# A nanobody against a bacterial phage-related protein, edit by edit

The target is a phage-related protein from bacteria, and the sequence shown may be only one domain of it.

Target sequence: MGKYIVLYYRDYKGKSEVLNFILKANEPCQAKIFNQIDHLKEYGLSGHNPSLRKLSGTPLWEARILGKDNIRLFCATIDSKVVIFHVFFKKRQKTPSQEISIALIRYKDLVDR

The site combines a greasy centre with a charged rim. Helical residues L19, L23, F34 and I37, together with strand residue Y8, offer hydrophobic surface. Around them lie the basic residues R10, K13, K15, K24 and K41, the acidic E27 and D38, and the polar N20.

The binder is a nanobody, numbered here sequentially along its chain.

Starting nanobody: QVQLQESGGGLVQAGGSLRLSCAASGNTLSSMITGWYRQAPGKEREFVAGIDEGYTTYADSVKGRFTISRDNAKNTVYLQMNSLKPEDTAVYYCAAAYRLELRFYWGQGTQVTVSS

Modelled complex:
């Protein structure tokens, strides 16, 4: 086990849309997601990792998974654990603000519990 | 660690039903994320159904026709496949992952063939 626990967000009923995305992703996408999760388990959220950046004005970090299918993870550290709040394909039709809002709603849901 | 063995595959006519079983040893499926994937000739392996702490998820192509369930006493996960179509023809793989380590362990697969 690495130095950090990485969890995926679950709603109050225990359902995880993050997990569902990962389960439904094709093999190459799953492999890339698992590799990024492994990196998060080893090093956590850090500005020294070029695939990670802090989203200004929010508690969220973005992990970028580049390749044929561009994938983004929105994460934060809560109680010394990295929680993945949102995962999505970066498409030209969607704006980052819509995806950030989904992650922020989930972040607030978890912290207000 | 966990070892998975599928059974229940076979040949069935379109509109028919099959139930696949995946027996686990070496660990308890109730402590894991478990599911079914399938791979048709010349295609990538694709998700069919998953179960995690009682929550089930289905691929759109099987929703309403397939049901995943788990029997904790038998340490076995099932896939009930109804209203089968020729496009459901594939090798079906049982998969399991520990919730804290999202790496799948795979069974050897069981062939399902749906004739028209």
């Amino acid at each position: 086990m690495g130095k950090y626990i990485v969890l995926y967000y679950r709603d109050y009923k225990g359902k995880s849309e993050v997990l569902n995305f990962i389960l439904k992703a094709n093999e190459p996408c799953q492999a890339k997601i698992f590799n990024q999760i492994d990196h998060l388990k080893e090093y956590g959220l850090s500005g020294h990792n070029p695939s990670l950046r802090k989203l200004s004005g929010t508690p969220l970090w973005e992990a970028r998974i580049l390749g044929k299918d561009n994938i983004r993870l929105f994460c934060a550290t809560i109680d010394s654990k990295v929680v993945i709040f949102h995962v999505f394909f970066k498409k030209r039709q969607k704006t980052p603000s819509q995806e950030i809002s989904i992650a922020l709603i989930r972040y607030k849901d978890l912290v207000d519990r | 660690q966990v070892q998975l063995q599928e059974s229940g595959g076979g040949l069935v006519q379109a509109g028919g039903s099959l139930r696949l079983s995946c027996a686990a040893s070496g660990n308890t499926l109730s402590s894991m994320i478990t599911g079914w994937y399938r791979q048709a000739p010349g295609k990538e392996r694709e998700f069919v159904a998953g179960i995690d702490e009682g929550y089930t998820t289905y691929a759109d192509s099987v929703k309403g026709r397939f049901t995943i369930s788990r029997d904790n006493a038998k340490n076995t996960v099932y896939l009930q496949m109804n209203s089968l179509k020729p496009e459901d023809t594939a090798v079906y793989y049982c998969a399991a992952a520990y919730r804290l380590e999202l790496r799948f362990y795979w069974g050897q697969g069981t062939q399902v063939t749906v004739s028209s």

In the starting model, CDR1 residue I33 and CDR3 residues L102 and F104 covered the greasy centre. In CDR2, D52 paired with target R10, Y55 lay along the K13–K15 loop, and T57 met N20. R103 in CDR3 formed a salt bridge with D38. The framework helped too: Y37 and F47 reached L23, and R45 packed against E27.

Structures and outcomes alike are computed: each change in binding is read from how a structure prediction model rated that variant's interface, and none was measured. Whether any of these designs truly binds is unknown. Each variant was compared with the template, meaning the best design up to that point.

## D52Y/F104L

This variant carried two replacements. D52, in CDR2, formed a salt bridge with target R10 and packed against L19. F104, in CDR3, sat against target L23 and F34. With both changed, the variant was far less likely to bind, by the model, and the template stayed as it was. No reliable placement emerged for either new side chain, so there were no new contacts to interpret. The pair removed a negative charge facing an arginine and an aromatic ring from a greasy patch, but the result could not say which loss mattered more.

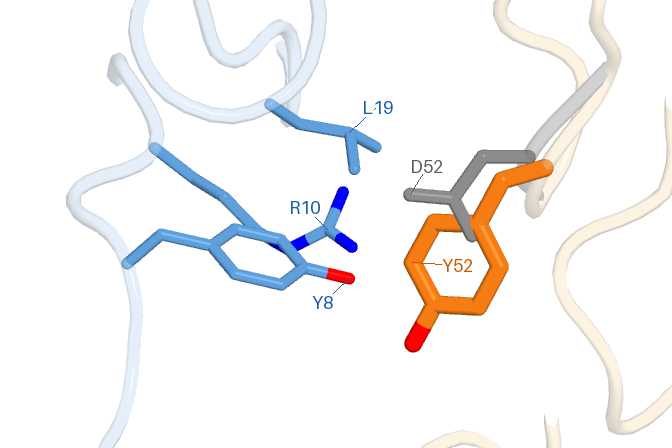
D52Y, with the variant laid onto the earlier design's pose; the old side chain is gray, the new one orange, and target residues Y8, R10 and L19 are blue. Each close-up shows one of several predicted models, with close polar atoms joined by dashes; only those that persist from model to model count as bonds in the text.

## D52Y/T57D

Here the tyrosine at 52 was paired with an aspartate at 57, also in CDR2. T57 had hydrogen-bonded to target N20 and packed against it, while D52 held R10 and L19. Predicted affinity fell sharply, and the template was kept. Again the model gave no trustworthy position for the variant, leaving the contacts silent on the cause and the two replacements impossible to separate.

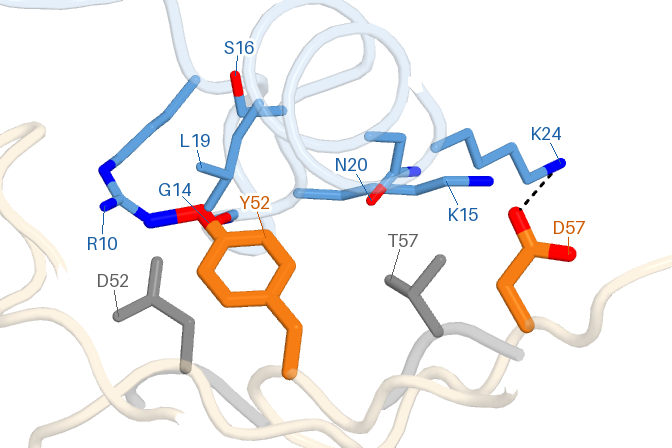
D52Y and T57D, with target residues R10, G14, K15, S16, L19, N20 and K24.

## D52Y

This variant tested the tyrosine by itself, giving up the aspartate's salt bridge with target R10 and its packing on L19. The modelled interface deteriorated, though less drastically than in either pair, and the template did not change. The nanobody settled in a different pose, with Y52 against target L23 and F34. Tyrosine probably favored that greasy surface because it is aromatic and cannot replace the aspartate's charge.

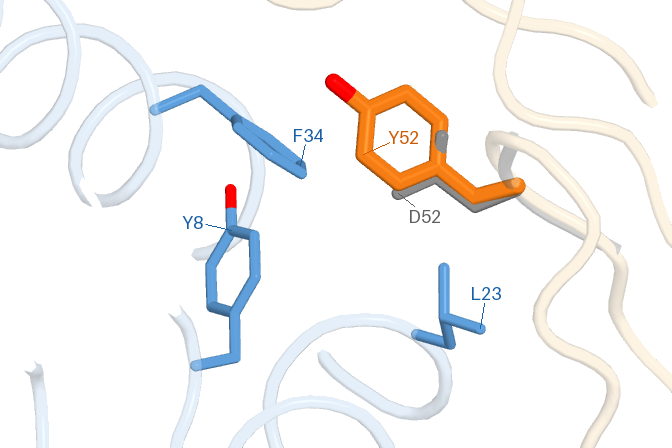
D52Y, with the old binder laid onto the new pose, beside target residues Y8, L23 and F34.

## D52Q

Glutamine replaced the same aspartate, keeping a polar side chain but dropping the charge that had paired with R10. Predicted binding was weaker, and the variant was not carried forward. Q52 still hydrogen-bonded to target R10, but its packing on L19 was gone. Elsewhere, Y55 lost its hydrogen bond to the backbone of K13 and its packing there, and R103 lost its salt bridge with D38. A neutral partner for an arginine is likely a poorer one than an acid.

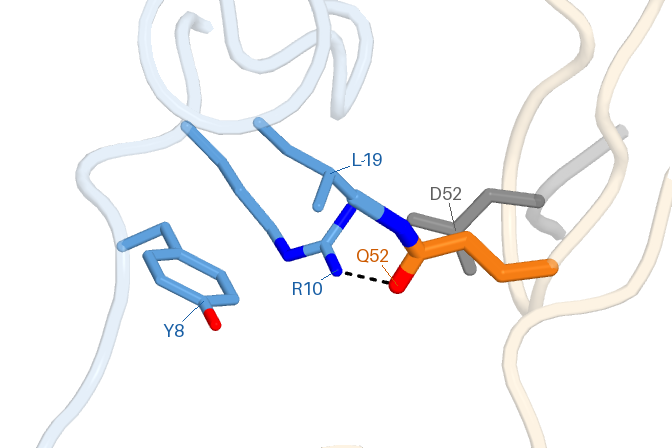
D52Q, with target residues Y8, R10 and L19.

## I33L/F104I

Two hydrophobic residues were exchanged for others of similar character. I33, in CDR1, packed on target Y8 and L19; F104 packed on L23 and F34. The variant was much less likely to bind, by the model, and the template stood. Neither L33 nor I104 could be placed with confidence. Isoleucine is greasy but lacks phenylalanine's aromatic ring, which may have counted at 104, yet the pair does not show which replacement did the damage.

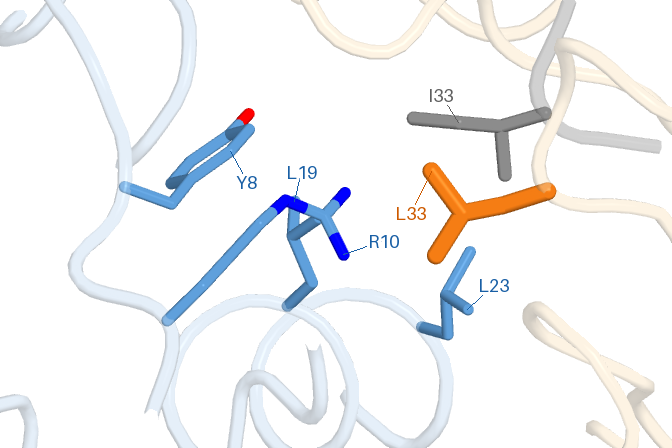
I33L, with target residues Y8, R10, L19 and L23.

## E53D/Y55N

Both replacements lay in CDR2. E53 made no steady contact with the target. Y55 hydrogen-bonded to the backbone of target K13 and packed along K13, G14 and K15. The modelled interface improved, and this variant became the new template. N55 now hydrogen-bonded to the backbone of G14 and packed on K15, while D53 still had no steady contact. A small polar side chain may suit this loop better than a bulky ring, but the two changes arrived together and the gain belongs to the pair.

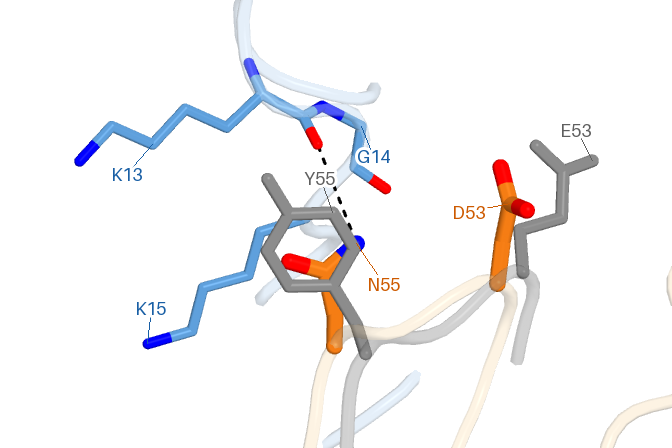
Y55N and E53D, with target residues K13, G14 and K15.

## T57D

On the updated template, T57 packed against target N20, and this variant put an aspartate there without any other change. Predicted affinity dropped by a large margin, so the template was retained. The new side chain did form a salt bridge with target K24, which on its own would look like an advantage. The packing on N20 was lost in exchange, but the listed contacts do not really explain so large a fall.

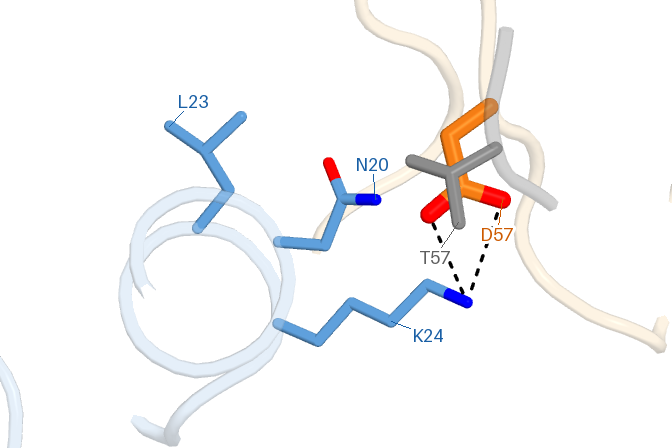
T57D, with target residues N20, L23 and K24.

## D52S

Serine now took the place of D52, which still paired with target R10 and packed on L19. The variant was less likely to bind, by the model, and was set aside. S52 made only fleeting contact with R10 and L19. Serine is both shorter than aspartate and uncharged, which probably accounts for the loss.

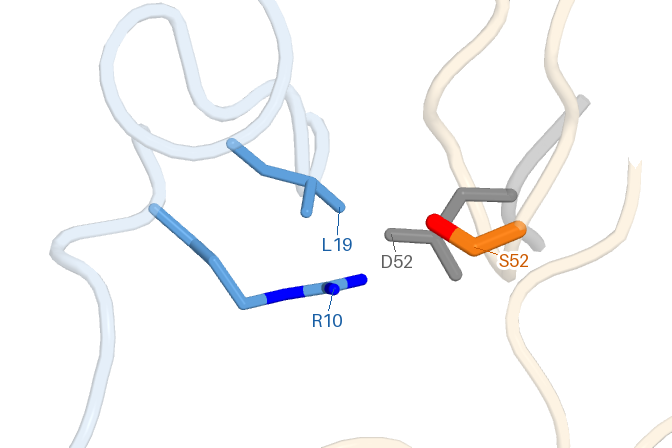
D52S, with target residues R10 and L19.

## E101K

E101, in CDR3, sat near target K41 with only slight contact. Lysine at this position reversed its charge. Predicted binding became weaker, and the template was unchanged. K101 touched K41 as lightly as the glutamate had, so the contacts show little difference; the likely reason is that two positive charges now lay close together.

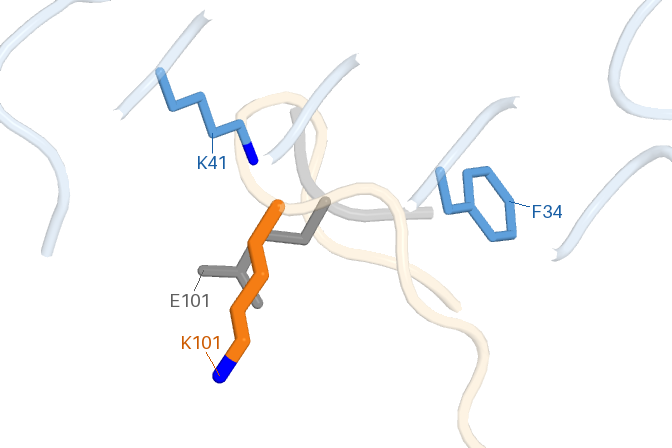
E101K, with target residues F34 and K41.

## N55Y/F104M

This variant restored tyrosine at 55 and put methionine at 104. In the template, N55 hydrogen-bonded to the backbone of target G14 and packed on K15, and F104 packed on L23. The modelled interface deteriorated badly, and nothing was carried forward. Y55 kept only its packing on K15, while M104 shifted to F34. Methionine is hydrophobic but not aromatic, which may have hurt, though the lost hydrogen bond at 55 could equally have contributed.

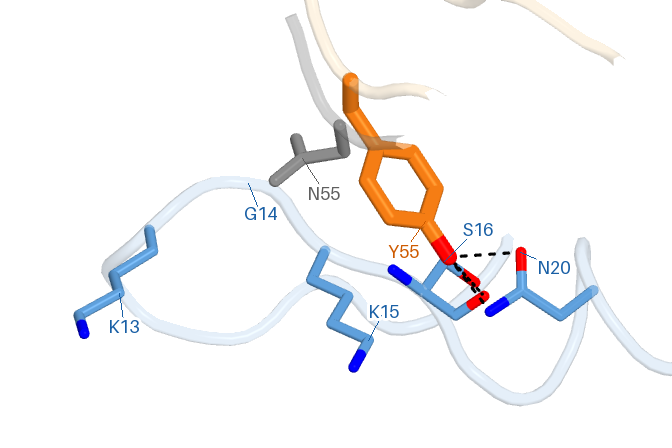
N55Y, with target residues K13, G14, K15, S16 and N20.

## A97M

A97 lay in CDR3 and had no steady contact with the target. Methionine, a much larger hydrophobic residue, replaced it. By the model, the variant was more likely to bind, and it became the template. M97 packed on target F34, probably adding greasy contact where the short alanine had offered none.

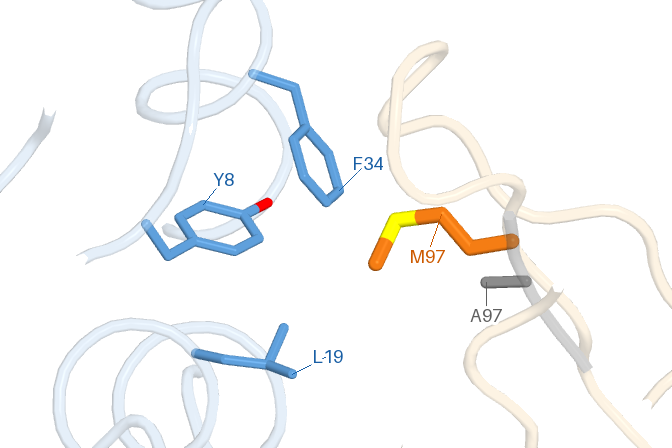
A97M, with target residues Y8, L19 and F34.

## N55Y

The tyrosine at 55 was now tried alone, with D53 still in place. N55 was hydrogen-bonding to the backbone of both K13 and G14 in the target and packing on K15. Predicted affinity fell, and asparagine stayed in the template. Y55 held the K13 backbone bond and packed on K13 and K15, and T57 gained packing on K24, but the bond to G14 disappeared. That lost polar contact is a plausible reason. The result also supports asparagine over tyrosine at 55 when aspartate occupies 53.

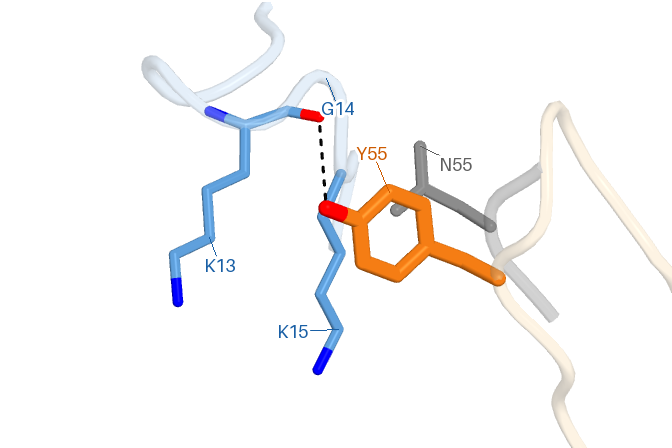
N55Y, with target residues K13, G14 and K15.

## E101D

Aspartate replaced E101, which had brushed target K41, keeping the negative charge on a shorter side chain. Predicted binding was essentially level with the template, which was kept. D101 made a salt bridge with K41, and its backbone hydrogen-bonded to the same residue. Why these apparent gains brought no benefit is not clear from the contacts.

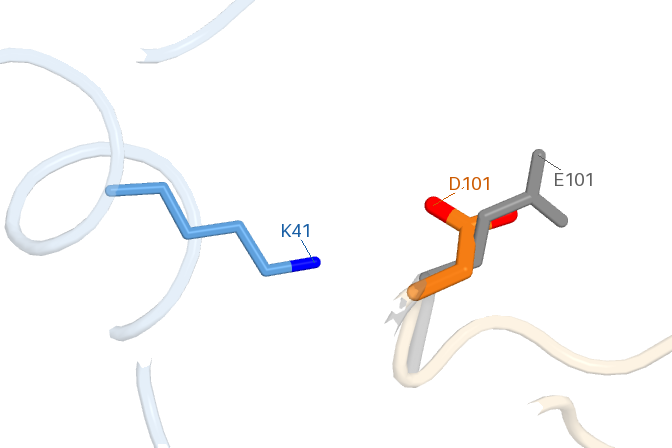
E101D, with target residue K41.

## I33R

I33 now packed on target L19 and L23. Arginine put a long, charged side chain in its place. The variant was far less likely to bind, by the model, and the template held. No dependable pose was found. A positive charge facing two leucines is a probable cause.

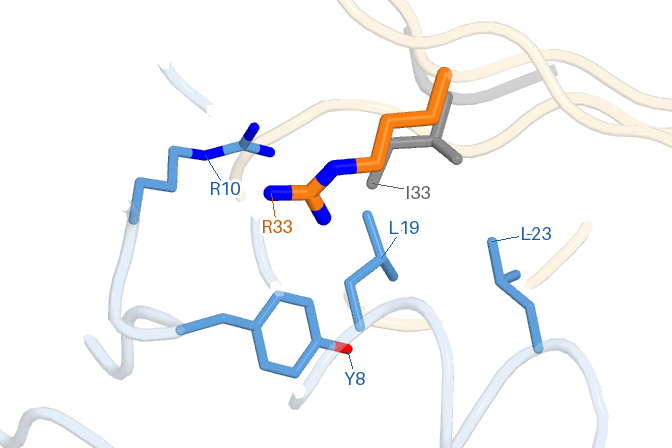
I33R, with target residues Y8, R10, L19 and L23.

## L102V

L102, in CDR3, packed on target Y8, F34, I37 and K41. Valine kept the hydrophobic character but trimmed the side chain. The modelled interface improved, and valine entered the template. V102 touched only F34 and I37, so the gain came despite fewer contacts. The smaller residue may simply fit better, but the contacts do not demonstrate it.

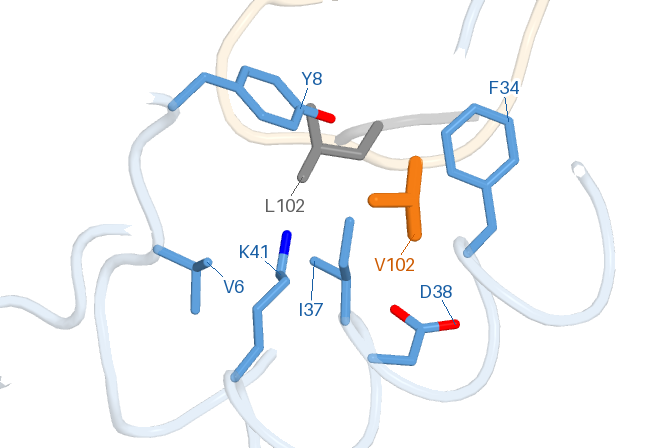
L102V, with target residues V6, Y8, F34, I37, D38 and K41.

## I33Y

Tyrosine replaced I33, which packed on target L19 and L23. Predicted binding was weaker, and isoleucine remained. Y33 kept L23 but lost L19, and D52 also lost its packing on L19. Tyrosine's bulk and polar hydroxyl probably suit this leucine pair less well.

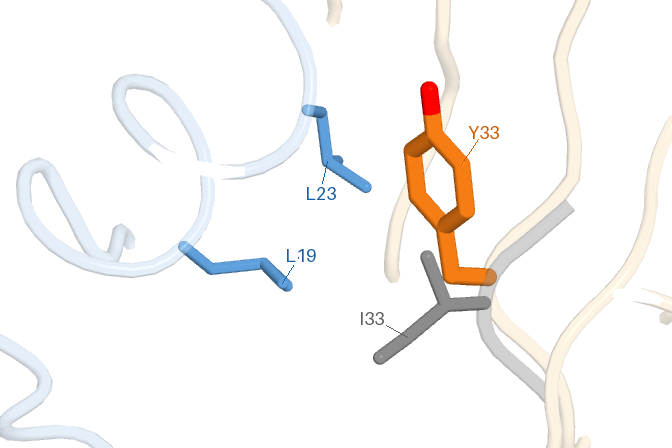
I33Y, with target residues L19 and L23.

## F104Y

F104 packed on target L23 and F34, and tyrosine added just a hydroxyl to its ring. Predicted affinity fell steeply, and the template was not altered. Y104 made only slight contact with L23 and Q30 and no longer packed on F34. The likely culprit is the polar hydroxyl, out of place on a greasy surface.

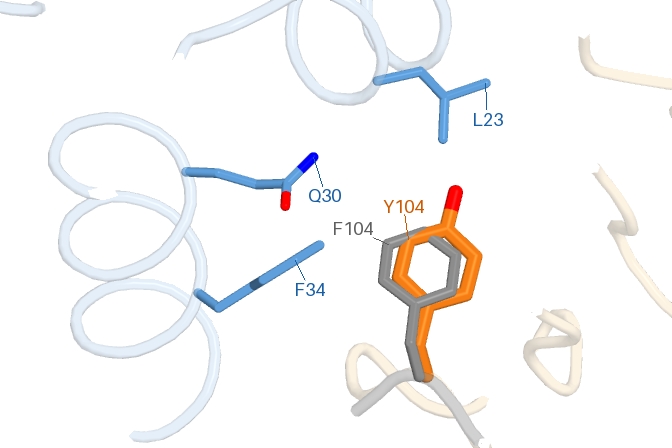
F104Y, with target residues L23, Q30 and F34.

## D52Y on the updated template

The tyrosine returned at 52, where D52 still paired with target R10 and packed on L19, but now with D53, N55, M97 and V102 around it. This time the variant was about as likely to bind as the template, by the model, and D52 was retained. Y52 packed on L19 and hydrogen-bonded to N20 and to the backbone of S16. D53 picked up a salt bridge with R10, and T57 a hydrogen bond to K24. These contacts probably offset the loss of D52's charge.

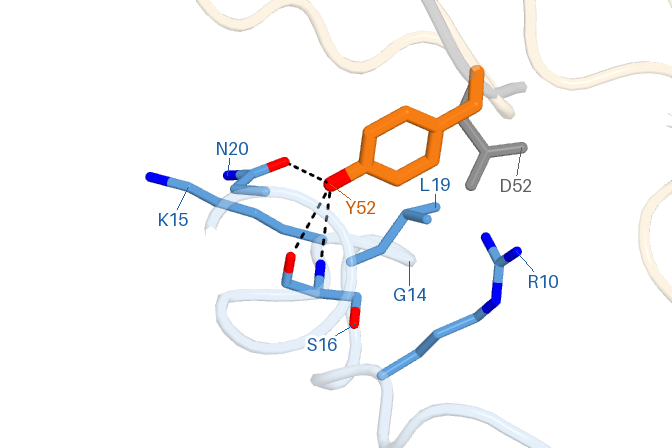
D52Y, with target residues R10, G14, K15, S16, L19 and N20.

## The final design

The best design carried E53D, Y55N, A97M and L102V. Its modelled interface was confidently predicted, and its expected binding was far stronger than that of the starting nanobody.

Final nanobody: QVQLQESGGGLVQAGGSLRLSCAASGNTLSSMITGWYRQAPGKEREFVAGIDDGNTTYADSVKGRFTISRDNAKNTVYLQMNSLKPEDTAVYYCAAMYRLEVRFYWGQGTQVTVSS

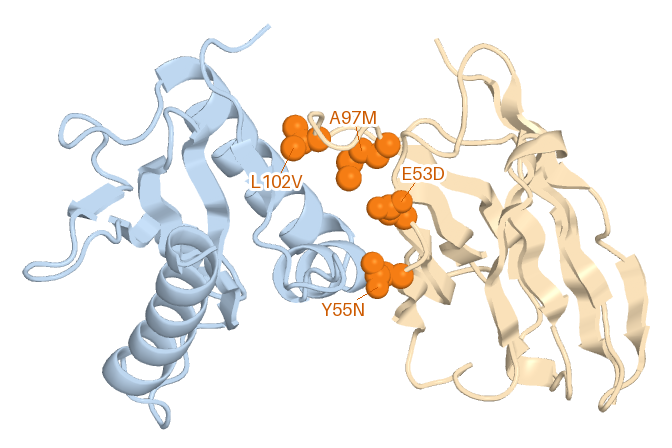
The whole final complex, with the target pale blue, the binder pale orange, and the side chains that differ from the start shown as orange spheres.

## What this target wants from a binder

The predictions favor a hydrophobic core on the binder facing target L19, L23, F34 and I37. Position 104 wants phenylalanine: tyrosine alone was far worse, while leucine, isoleucine and methionine failed only in company, so their own effects remain uncertain. Position 33 favors isoleucine over arginine or tyrosine; leucine was never tested alone. Methionine at 97 and valine at 102 were each favored by themselves, which suggests filling space near F34 without assuming that a larger side chain is always better.

Around that core, charge and size matter. At 52, an acid facing target R10 is the safer choice, since glutamine and serine both weakened predicted binding. Tyrosine did so in the starting design but broke even later, when D53 could reach R10. At 55, a small polar asparagine that bonds to the K13–G14 backbone is preferred over tyrosine, at least beside D53; what E53D contributes by itself is unknown. Position 57 favors threonine, and aspartate is best avoided there despite its salt bridge with K24. Near K41, position 101 tolerates either acid but not lysine.

Framework residues Y37, R45 and F47, and the backbone of L100, also make contacts in the final model. None of these positions was varied, so keeping them is a cautious choice, not a tested lesson.